# Reading an antibody interface on zebrafish TBCCD1

A tyrosine stood out from a strand of the target, zebrafish TBCC domain-containing protein 1 (tbccd1), forming an aromatic patch with a neighbouring phenylalanine. The binder, an antibody Fv, was modelled across this patch and a nearby strand. All structures and outcomes here were computed, and none was measured.

Target sequence: PPGSRLVLMSQVCKQTLAKDSEKLNDVNIKLHRCSEAFIYLLSPLWSVTLDKCRNSTLVLGPVRTSVHIQSCENVRVVCVAGRLTIGGSFNCTIHSLTPTRPLLLPGNASLTLGPFHTQYPTLEDHMASAGLAVVPNLWNQPLLFGV

Starting Fv: VH: QVQLVQSGAEVKKPGASVKVSCKASGYTFTRYAMNWMRQAPGQGLEWMGWISPIFGITTYADKFQGRVTFTLDTSISTAYMELSRLRSDDTAVYYCARDYRFTWEFDYWGQGTLVTVSS VL: DVVMTQSPLSLPVTLGQPASISCRSSQSLVHSDGNTYLHWYLQKPGQSPQLLIYKVSNRDSGVPDRFSGSGSGTDFTLKISRVEAEDVGVYYCMQGTYYPYTFGQGTKLEIK

The two are predicted to dock like this:
């Protein structure tokens, strides 16, 4: 069933991790303590949490529910997501397509937000399966909460 | 049939820049990363980095960081490597090679481009 | 950086005889995904490198079955069961598990 599985990717260091398998469809992903890594998860996903990652680049297929970025440093994230939440993060760059206003929690510094500009062959099909086809992009309208 | 055709040999002076092209045919260009290697005369192979067609994300080996730039032009299925502030020890044959889904299985290579750096 | 050490660096072989090339890495090449990204390439005289073996033991399409790869962790071997004239060139092992990705020094195979 969609959203019932969690895949933990912990301590990926100095590696490229690339997955585009249908086995990741509608899976919750947690990326934990990854460093100096390039991570490509090119499937329609249910949710993604980045926790305590540093010096890394993440390129995600469309995420039906939410992308949470917490306690990250020097991380670049490229995503399409229903919701985007960022907290406690330093010197991070997020390029997104999201139909809700990005939520910025306390503890962030030196964040850069930009629009989503990535293409891969099955992207449009993945956006449709995640319910994110033909949606507005509110990347530049963040909300500050608790600041 | 997959082909990677590189630009011709170049002679450069120290301090100059060189831009090598790698034109791909016979496959879906955007499904593969492009890697760049070099081989100095009489020596082994050295990986310089890669560029992914997804968002144009690049990784450069630390040795080349700050001097090398990889770009893609997907409309003509061409990858580029530009190396600046050339030194005599940059004299080498430069190769492009494709990589399926980040497995580092370089199954097709360009023919190589000799870059000679001399005063 | 992961250091890849090949032996021998020069390998004269009688035509029709077996050959073996060793490759050792300075650390385990087992990736966090469970795969071992150790590959073998052949560079024939005057040509670009070509892929022979990927992920330790898998032959690339069109590679004769006289070529085989084996090993695990840090120690790897490429074997040629019967050397033919077209096998002349420089053999490189390469690791793609940790960047920067690195090659061995090369083993020059010659017919004596």
């Amino acid at each position: 069933p969609p959203g019932s599985r969690l895949v933990l990717m912990s301590q990926v260091c100095k590696q490229t991790l690339a997955k585009d398998s249908e086995k990741l469809n509608d899976v919750n992903i947690k990326l934990h303590r990854c460093s100096e890594a390039f991570i490509y998860l090119l499937s329609p996903l249910w949710s993604v949490t980045l926790d305590k990652c540093r010096n890394s680049t993440l390129v995600l297929g469309p995420v039906r529910t939410s992308v949470h970025i917490q306690s990250c440093e020097n991380v670049r994230v490229v995503c399409v997501a229903g919701r985007l939440t960022i907290g406690g993060s330093f010197n991070c760059t997020i390029h997104s397509l999201t139909p809700t206003r990005p939520l910025l929690l306390p503890g962030n510094a030196s964040l850069t937000l930009g629009p989503f500009h990535t293409q891969y062959p099955t992207l449009e099909d993945h956006m449709a399966s995640a319910g994110l086809a033909v949606v507005p992009n509110l990347w530049n309208q963040p909300l500050l909460f608790g600041v | 049939q997959v082909q990677l055709v590189q630009s011709g040999a170049e002679v450069k002076k120290p301090g100059a820049s060189v831009k090598v092209s790698c034109k791909a045919s016979g496959y879906t260009f955007t499904r593969y990363a492009m890697n760049w290697m070099r081989q100095a005369p009489g020596q082994g192979l050295e990986w310089m980095g890669w560029i992914s067609p997804i968002f144009g994300i690049t990784t450069y080996a630390d040795k080349f960081q700050g001097r090398v730039t990889f770009t893609l032009d997907t409309s003509i299925s061409t990858a580029y490597m530009e190396l600046s502030r050339l030194r005599s020890d940059d004299t080498a044959v430069y190769y492009c090679a494709r990589d399926y889904r980040f497995t580092w299985e370089f199954d097709y290579w360009g023919q190589g481009t000799l870059v000679t750096v001399s005063s | 950086d992961v250091v890849m050490t090949q032996s021998p660096l020069s390998l004269p072989v009688t035509l029709g005889q077996p050959a073996s090339i060793s490759c050792r890495s300075s650390q385990s090449l087992v990736h966090s995904d469970g795969n071992t990204y150790l590959h073998w390439y052949l560079q024939k005289p005057g040509q670009s490198p070509q892929l022979l073996i990927y992920k330790v033991s898998n032959r690339d399409s069109g590679v004769p079955d006289r070529f085989s790869g084996s090993g695990s962790g840090t120690d790897f071997t490429l074997k040629i069961s019967r050397v033919e004239a077209e096998d002349v060139g420089v053999y490189y092992c390469m690791q793609g598990t940790y960047y920067p990705y690195t090659f061995g020094q090369g083993t020059k195979l010659e017919i004596k």

Binder residues are labelled VH or VL and numbered sequentially along each chain, without an antibody numbering scheme.

At the start, CDR-H2 covered the aromatic pair, target Phe38 and Tyr40. In CDR-H3, VH Phe102 lay against target Thr16, Ala18 and Tyr40, while VH Arg101 formed a salt bridge with target Asp20. The VL loops followed target Lys14 to Leu17. Each variant was built on and compared with the incumbent, the best design so far, and its mutations were carried forward only if it became the new incumbent.

## The VH aromatics and the CDR-L1 histidine

Our model suggested that VH F102R with VL H31T hindered recognition of the target. VH Phe102 had supplied a flat hydrophobic face, and VL His31 had rested on target Gln15 and Leu17 while hydrogen bonding to the backbone of target Thr16. A charged arginine and a short threonine plausibly replaced these rings poorly, but the variant had no reliable pose from which to check this.

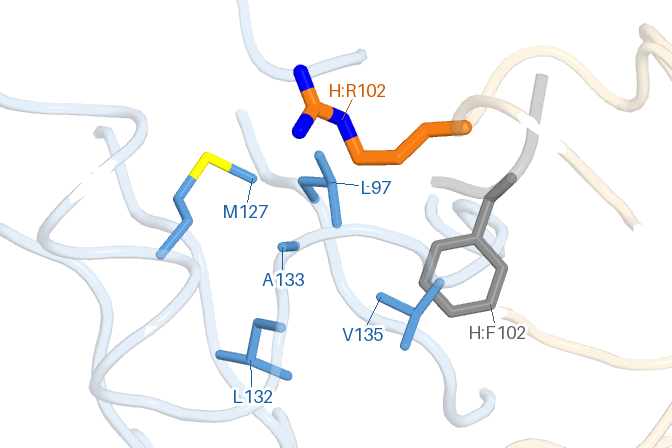
VH F102R, with the old binder laid onto the new pose, showing the old side chain in gray, the new in orange, and target residues including Leu97, Met127 and Leu132 in blue. Dashes in these pictures mark polar contacts in a single prediction; a bond that most other predictions lack is treated as absent in the text.

For VH F55W with VL H31L, the computed verdict was destabilizing for binding. VH Phe55 had contacted target Val78 and Thr118, where tryptophan may have been too bulky, and leucine could not reproduce the side-chain hydrogen bonding of VL His31. The complex was again too uncertain to interpret, and neither mutation could be singled out.

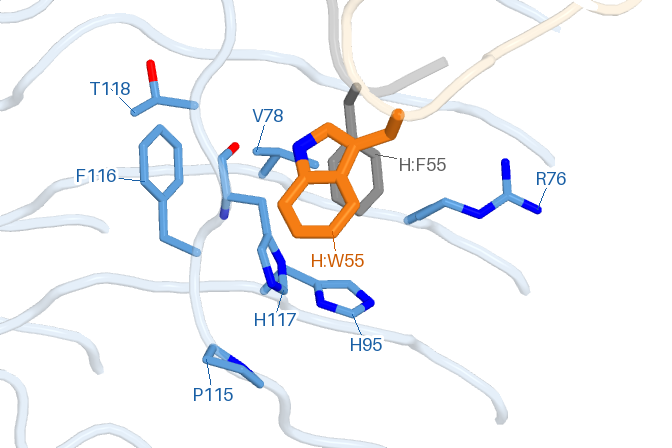
VH F55W, with target residues including Arg76, Val78 and Thr118.

## Charge in CDR-H3 and the neighbouring VL loops

Against the target, the VH R101G/T103K variant was predicted to perform better than the incumbent, and it took over. The salt bridge to target Asp20 disappeared, neither new residue made a lasting contact, and VH Trp50 and Ser52 lost their packing against target Tyr40. The contacts therefore did not explain the gain. Exposed salt bridges often contribute little because water competes for both charges, and glycine may have let the loop adopt an easier shape.

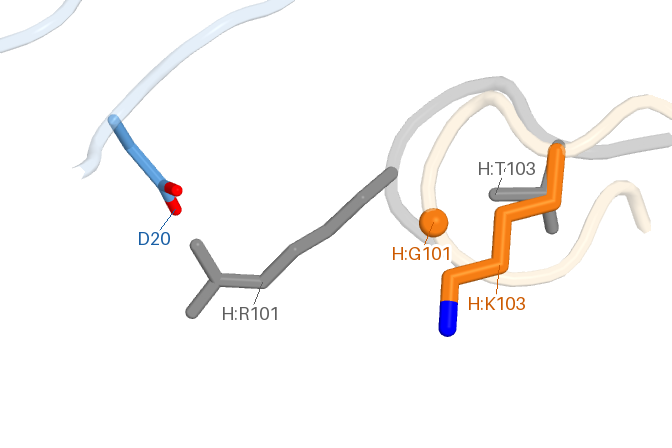
VH R101G/T103K, with target Asp20.

Grafting VH K103T and VL S32T/Y101W onto the incumbent loosened its predicted grip. VL Thr32 kept the serine's hydrogen bond to target Gln15 and added packing against target Val12. VL position 101 only grazed target Thr16 with either ring, and VH position 103 stayed out of contact. Nothing here accounted for the decline, although undoing the newly acquired lysine was one possible cause.

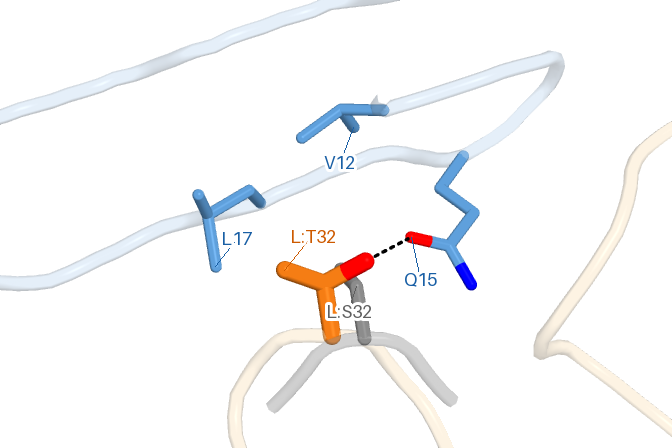
VL S32T, with target Val12, Gln15 and Leu17.

## CDR-H2 over the aromatic patch

When VH R31L/W50Y/I57F/T59M was introduced, what we saw was far looser predicted binding. In the incumbent, VH Trp50, Ile57 and Thr59 had gathered around target Phe38, and VH Arg31 had leaned on target Pro121. The variant could not be placed with confidence. Reshaping so much of the surface around one ring may have spoiled the fit, even though the replacements were largely hydrophobic.

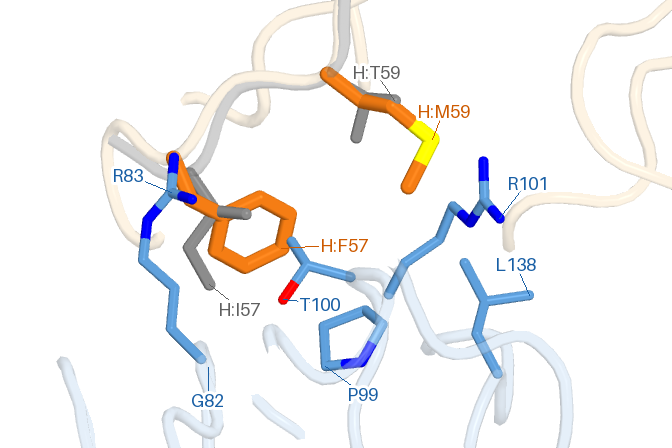
VH I57F/T59M, with the old binder laid onto the new pose and target residues including Arg83, Pro99 and Arg101.

With VH I57T/T58E/T59K and VL N35K/Y37W on the binder, modelled binding went up, making this the incumbent. VH Thr57 exchanged the isoleucine's packing against target Phe38 and Thr57 for a hydrogen bond to target Tyr40. VH Lys59 still lay against target Phe38, as the methylene groups of a lysine allow, while VH Glu58 only skimmed that ring. Neither mutated VL position engaged the target, though VL Ser32 gained contact with target Val12. Giving the tyrosine a polar partner was an attractive explanation, but that change was not tested alone.

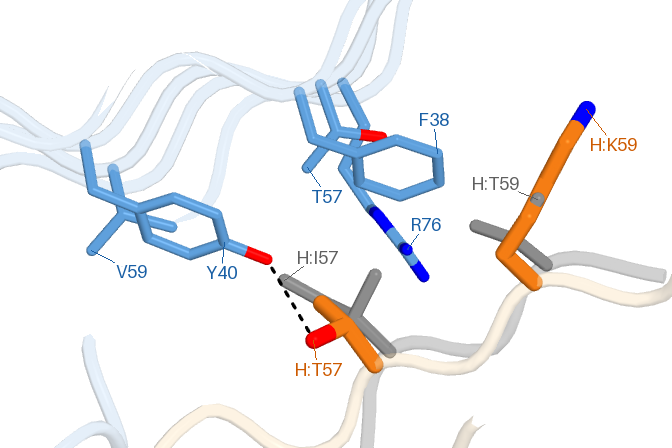
VH I57T/T59K, with target Phe38, Tyr40, Thr57, Val59 and Arg76.

The model suggested that VH G56E/T57Q/F102T with VL H31Q impaired recognition. VH Glu56 bonded through its backbone to target Arg76. VH Gln57 reached target Phe38, Thr57 and Arg76, but its hydrogen bond went to target Thr57 in place of Tyr40. VH Thr102 still touched target Tyr40, and VL Gln31 kept the bond to the target Thr16 backbone while trading packing against target Gln15 for a hydrogen bond.

Elsewhere, VH Arg31 left target Pro121, and VL Ser32 lost its backbone bond to target Gln15. Such losses, or the removal of the rings, may have outweighed the new contacts.

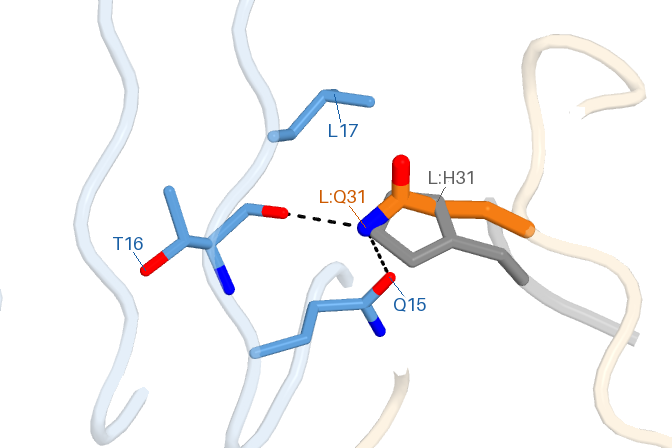
VL H31Q, with target Gln15, Thr16 and Leu17.

## The flanks of CDR-L1 and CDR-H3

For VL D33E/W37Y, the computed verdict was neutral for binding, so the incumbent stayed. VL Asp33 had only brushed target Leu17 and Lys19, whereas the longer glutamate settled against the leucine. VL Ser32 meanwhile lost target Val12, and the restored VL Tyr37 made no persistent contact. These peripheral changes appeared either to cancel or to matter little.

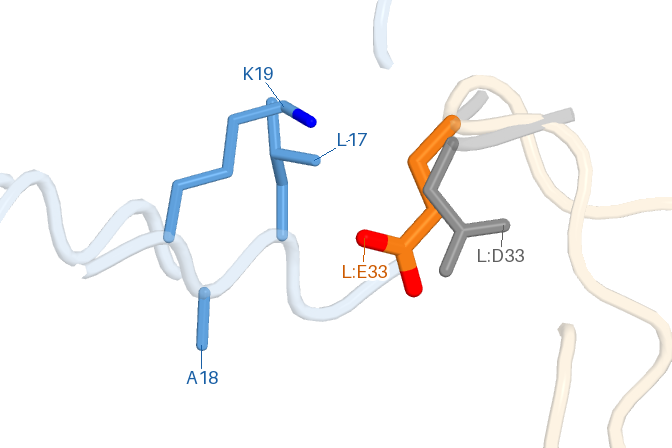
VL D33E, with target Leu17, Ala18 and Lys19.

The variant carrying VH E105Y and VL W37Y was predicted to perform on par with the incumbent and was not kept. Neither position held the target before or after. Packing shifted around them: VH Trp104 gained target Ala18 and VL Tyr98 gained target Gln15, while the losses included VH Phe55 on target Thr118 and VH Phe102 on target Tyr40. Tryptophan at VL position 37 again looked dispensable.

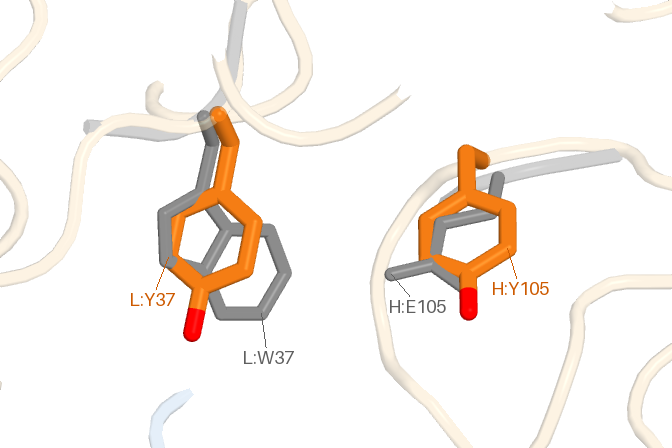
VH E105Y and VL W37Y, with no target residue near enough to draw.

## The VH rim near target Arg76 and Pro121

Grafting VH T30S/A33V/G56D/Y100W and VL W37Y onto the incumbent improved its predicted grip, and all were carried forward. Of the new residues, only VH Asp56 engaged the target, turning the glycine's glancing contact with target Arg76 into a backbone hydrogen bond. An acid near arginine is electrostatically reasonable, although no salt bridge appeared. VH Glu56 had made the same kind of bond in a losing variant, so the bond did not guarantee a gain. The other mutations may have helped by shaping the loops.

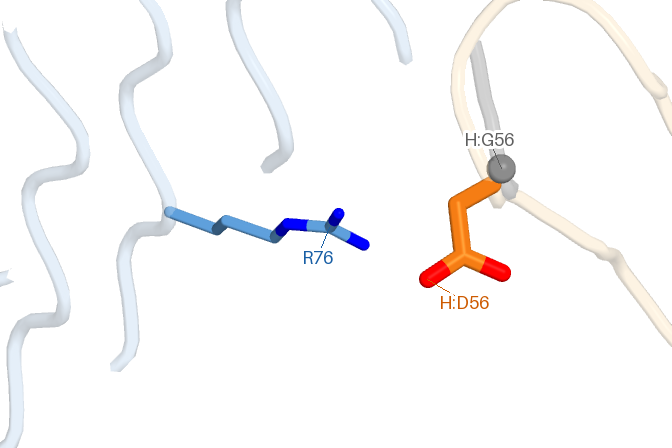
VH G56D, with target Arg76.

Introducing VH R31K/W100Y gave looser binding in the model. VH Arg31 had rested on target Pro121, which lysine scarcely reached, while VH position 100 stayed clear of the target. Both arginine and lysine are positive, so arginine's longer reach and flat tip may have mattered, but this pair of mutations could not establish that.

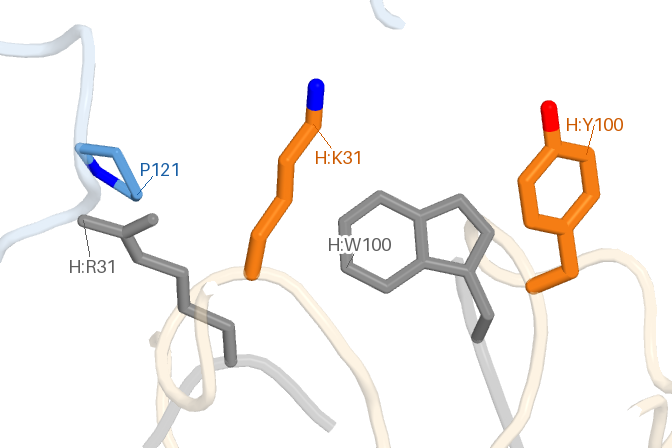
VH R31K/W100Y, with target Pro121.

## CDR-L1 along the target strand

With VL H31S alone on the binder, predicted binding was slightly down against the incumbent. Serine hydrogen bonded to target Gln15 but gave up the histidine's packing against target Gln15 and Leu17 and its bond to the Thr16 backbone. VL Thr97 also lost a backbone bond to target Gln15, and VH contacts with target Ala18 and Pro121 lapsed. Histidine seemed useful for combining a ring with hydrogen bonding, though the small penalty cautioned against blaming earlier setbacks wholly on its removal.

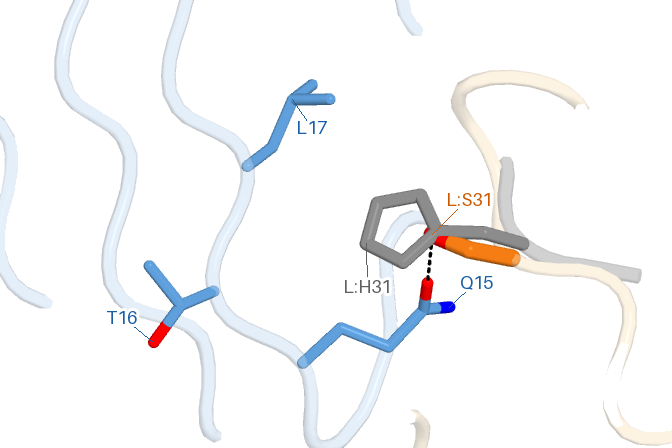
VL H31S, with target Gln15, Thr16 and Leu17.

## CDR-H2, the adjoining framework and CDR-H3

Our model suggested that VH E58D/W100Y left recognition essentially unaffected, and the incumbent remained. Either acid at VH position 58 only skimmed target Phe38, and neither ring at VH position 100 made a lasting contact. This pointed toward VH R31K as the likelier cause of the earlier loss with VH R31K/W100Y.

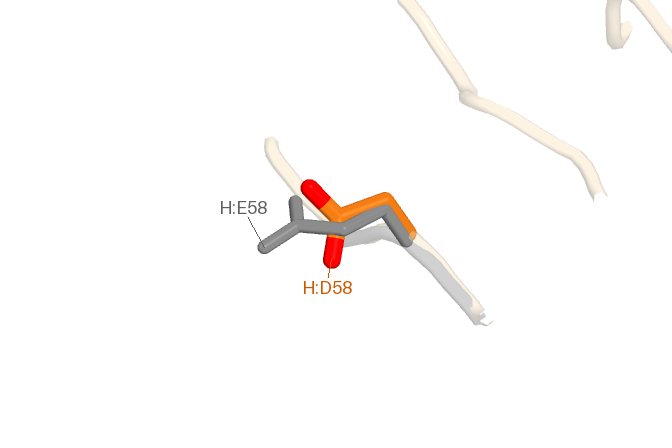
VH E58D, with no target residue close enough to show.

For VH D62Q/W100Y, the computed verdict was neutral for binding, and the incumbent held. Framework position 62 of VH made no steady contact with or without its charge. VH Arg31 lost its packing against target Pro121 at no evident cost, so that contact alone could not explain the apparent preference for arginine.

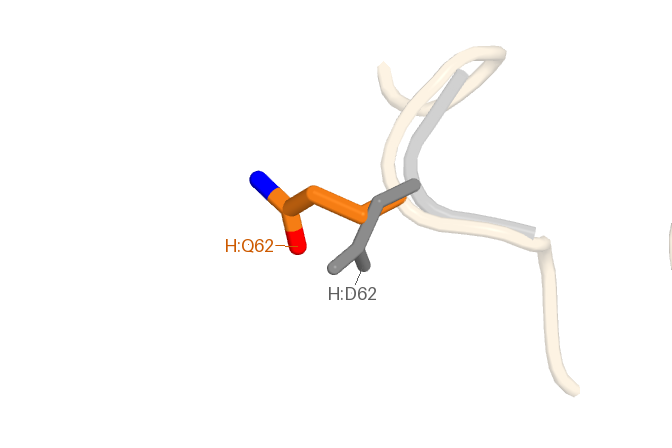
VH D62Q, with no target residue within drawing range.

## What the target asked of a binder

The best design overall was the variant that added VH T30S/A33V/G56D/Y100W and VL W37Y. It differed from the start by VH T30S/A33V/G56D/I57T/T58E/T59K/Y100W/R101G/T103K and VL N35K. Its predicted binding was far better than that of the starting Fv, with moderate confidence in the modelled interface.

Final Fv: VH: QVQLVQSGAEVKKPGASVKVSCKASGYTFSRYVMNWMRQAPGQGLEWMGWISPIFDTEKYADKFQGRVTFTLDTSISTAYMELSRLRSDDTAVYYCARDWGFKWEFDYWGQGTLVTVSS VL: DVVMTQSPLSLPVTLGQPASISCRSSQSLVHSDGKTYLHWYLQKPGQSPQLLIYKVSNRDSGVPDRFSGSGSGTDFTLKISRVEAEDVGVYYCMQGTYYPYTFGQGTKLEIK

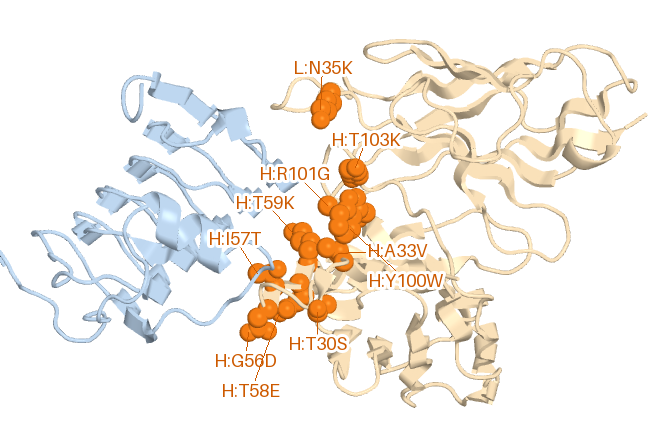
The whole final complex, with the target in pale blue, the binder in pale orange and side chains that differ from the start as orange spheres.

The predictions favored aromatic cover for the target's strands: VH Trp50 on target Phe38, VH Phe55 among target Tyr40, Leu42, Val59, Thr118 and Tyr120, VH Phe102 across target Thr16, Ala18 and Tyr40, and VH Trp104 on target Thr16. Around these, they favored a small hydroxyl side chain at VH position 57 for target Tyr40, aspartate at VH 56 beside target Arg76, lysine at VH 59 along target Phe38, and arginine at VH 31. These preferences, like that for VH Gly101 with Lys103, were inferred from grouped mutations or retained contacts.

Along target Lys14 to Leu17, the predictions favored rings combined with backbone hydrogen bonding, supplied between them by VL His31, Ser32, Thr97, Tyr98 and Tyr99. They disfavored variants that replaced VL His31 or VH Phe102, enlarged VH Phe55, or put bulkier hydrophobic residues at VH 57 and 59. They gave no reason to preserve the salt bridge to target Asp20, or to judge a variant by its added contacts alone.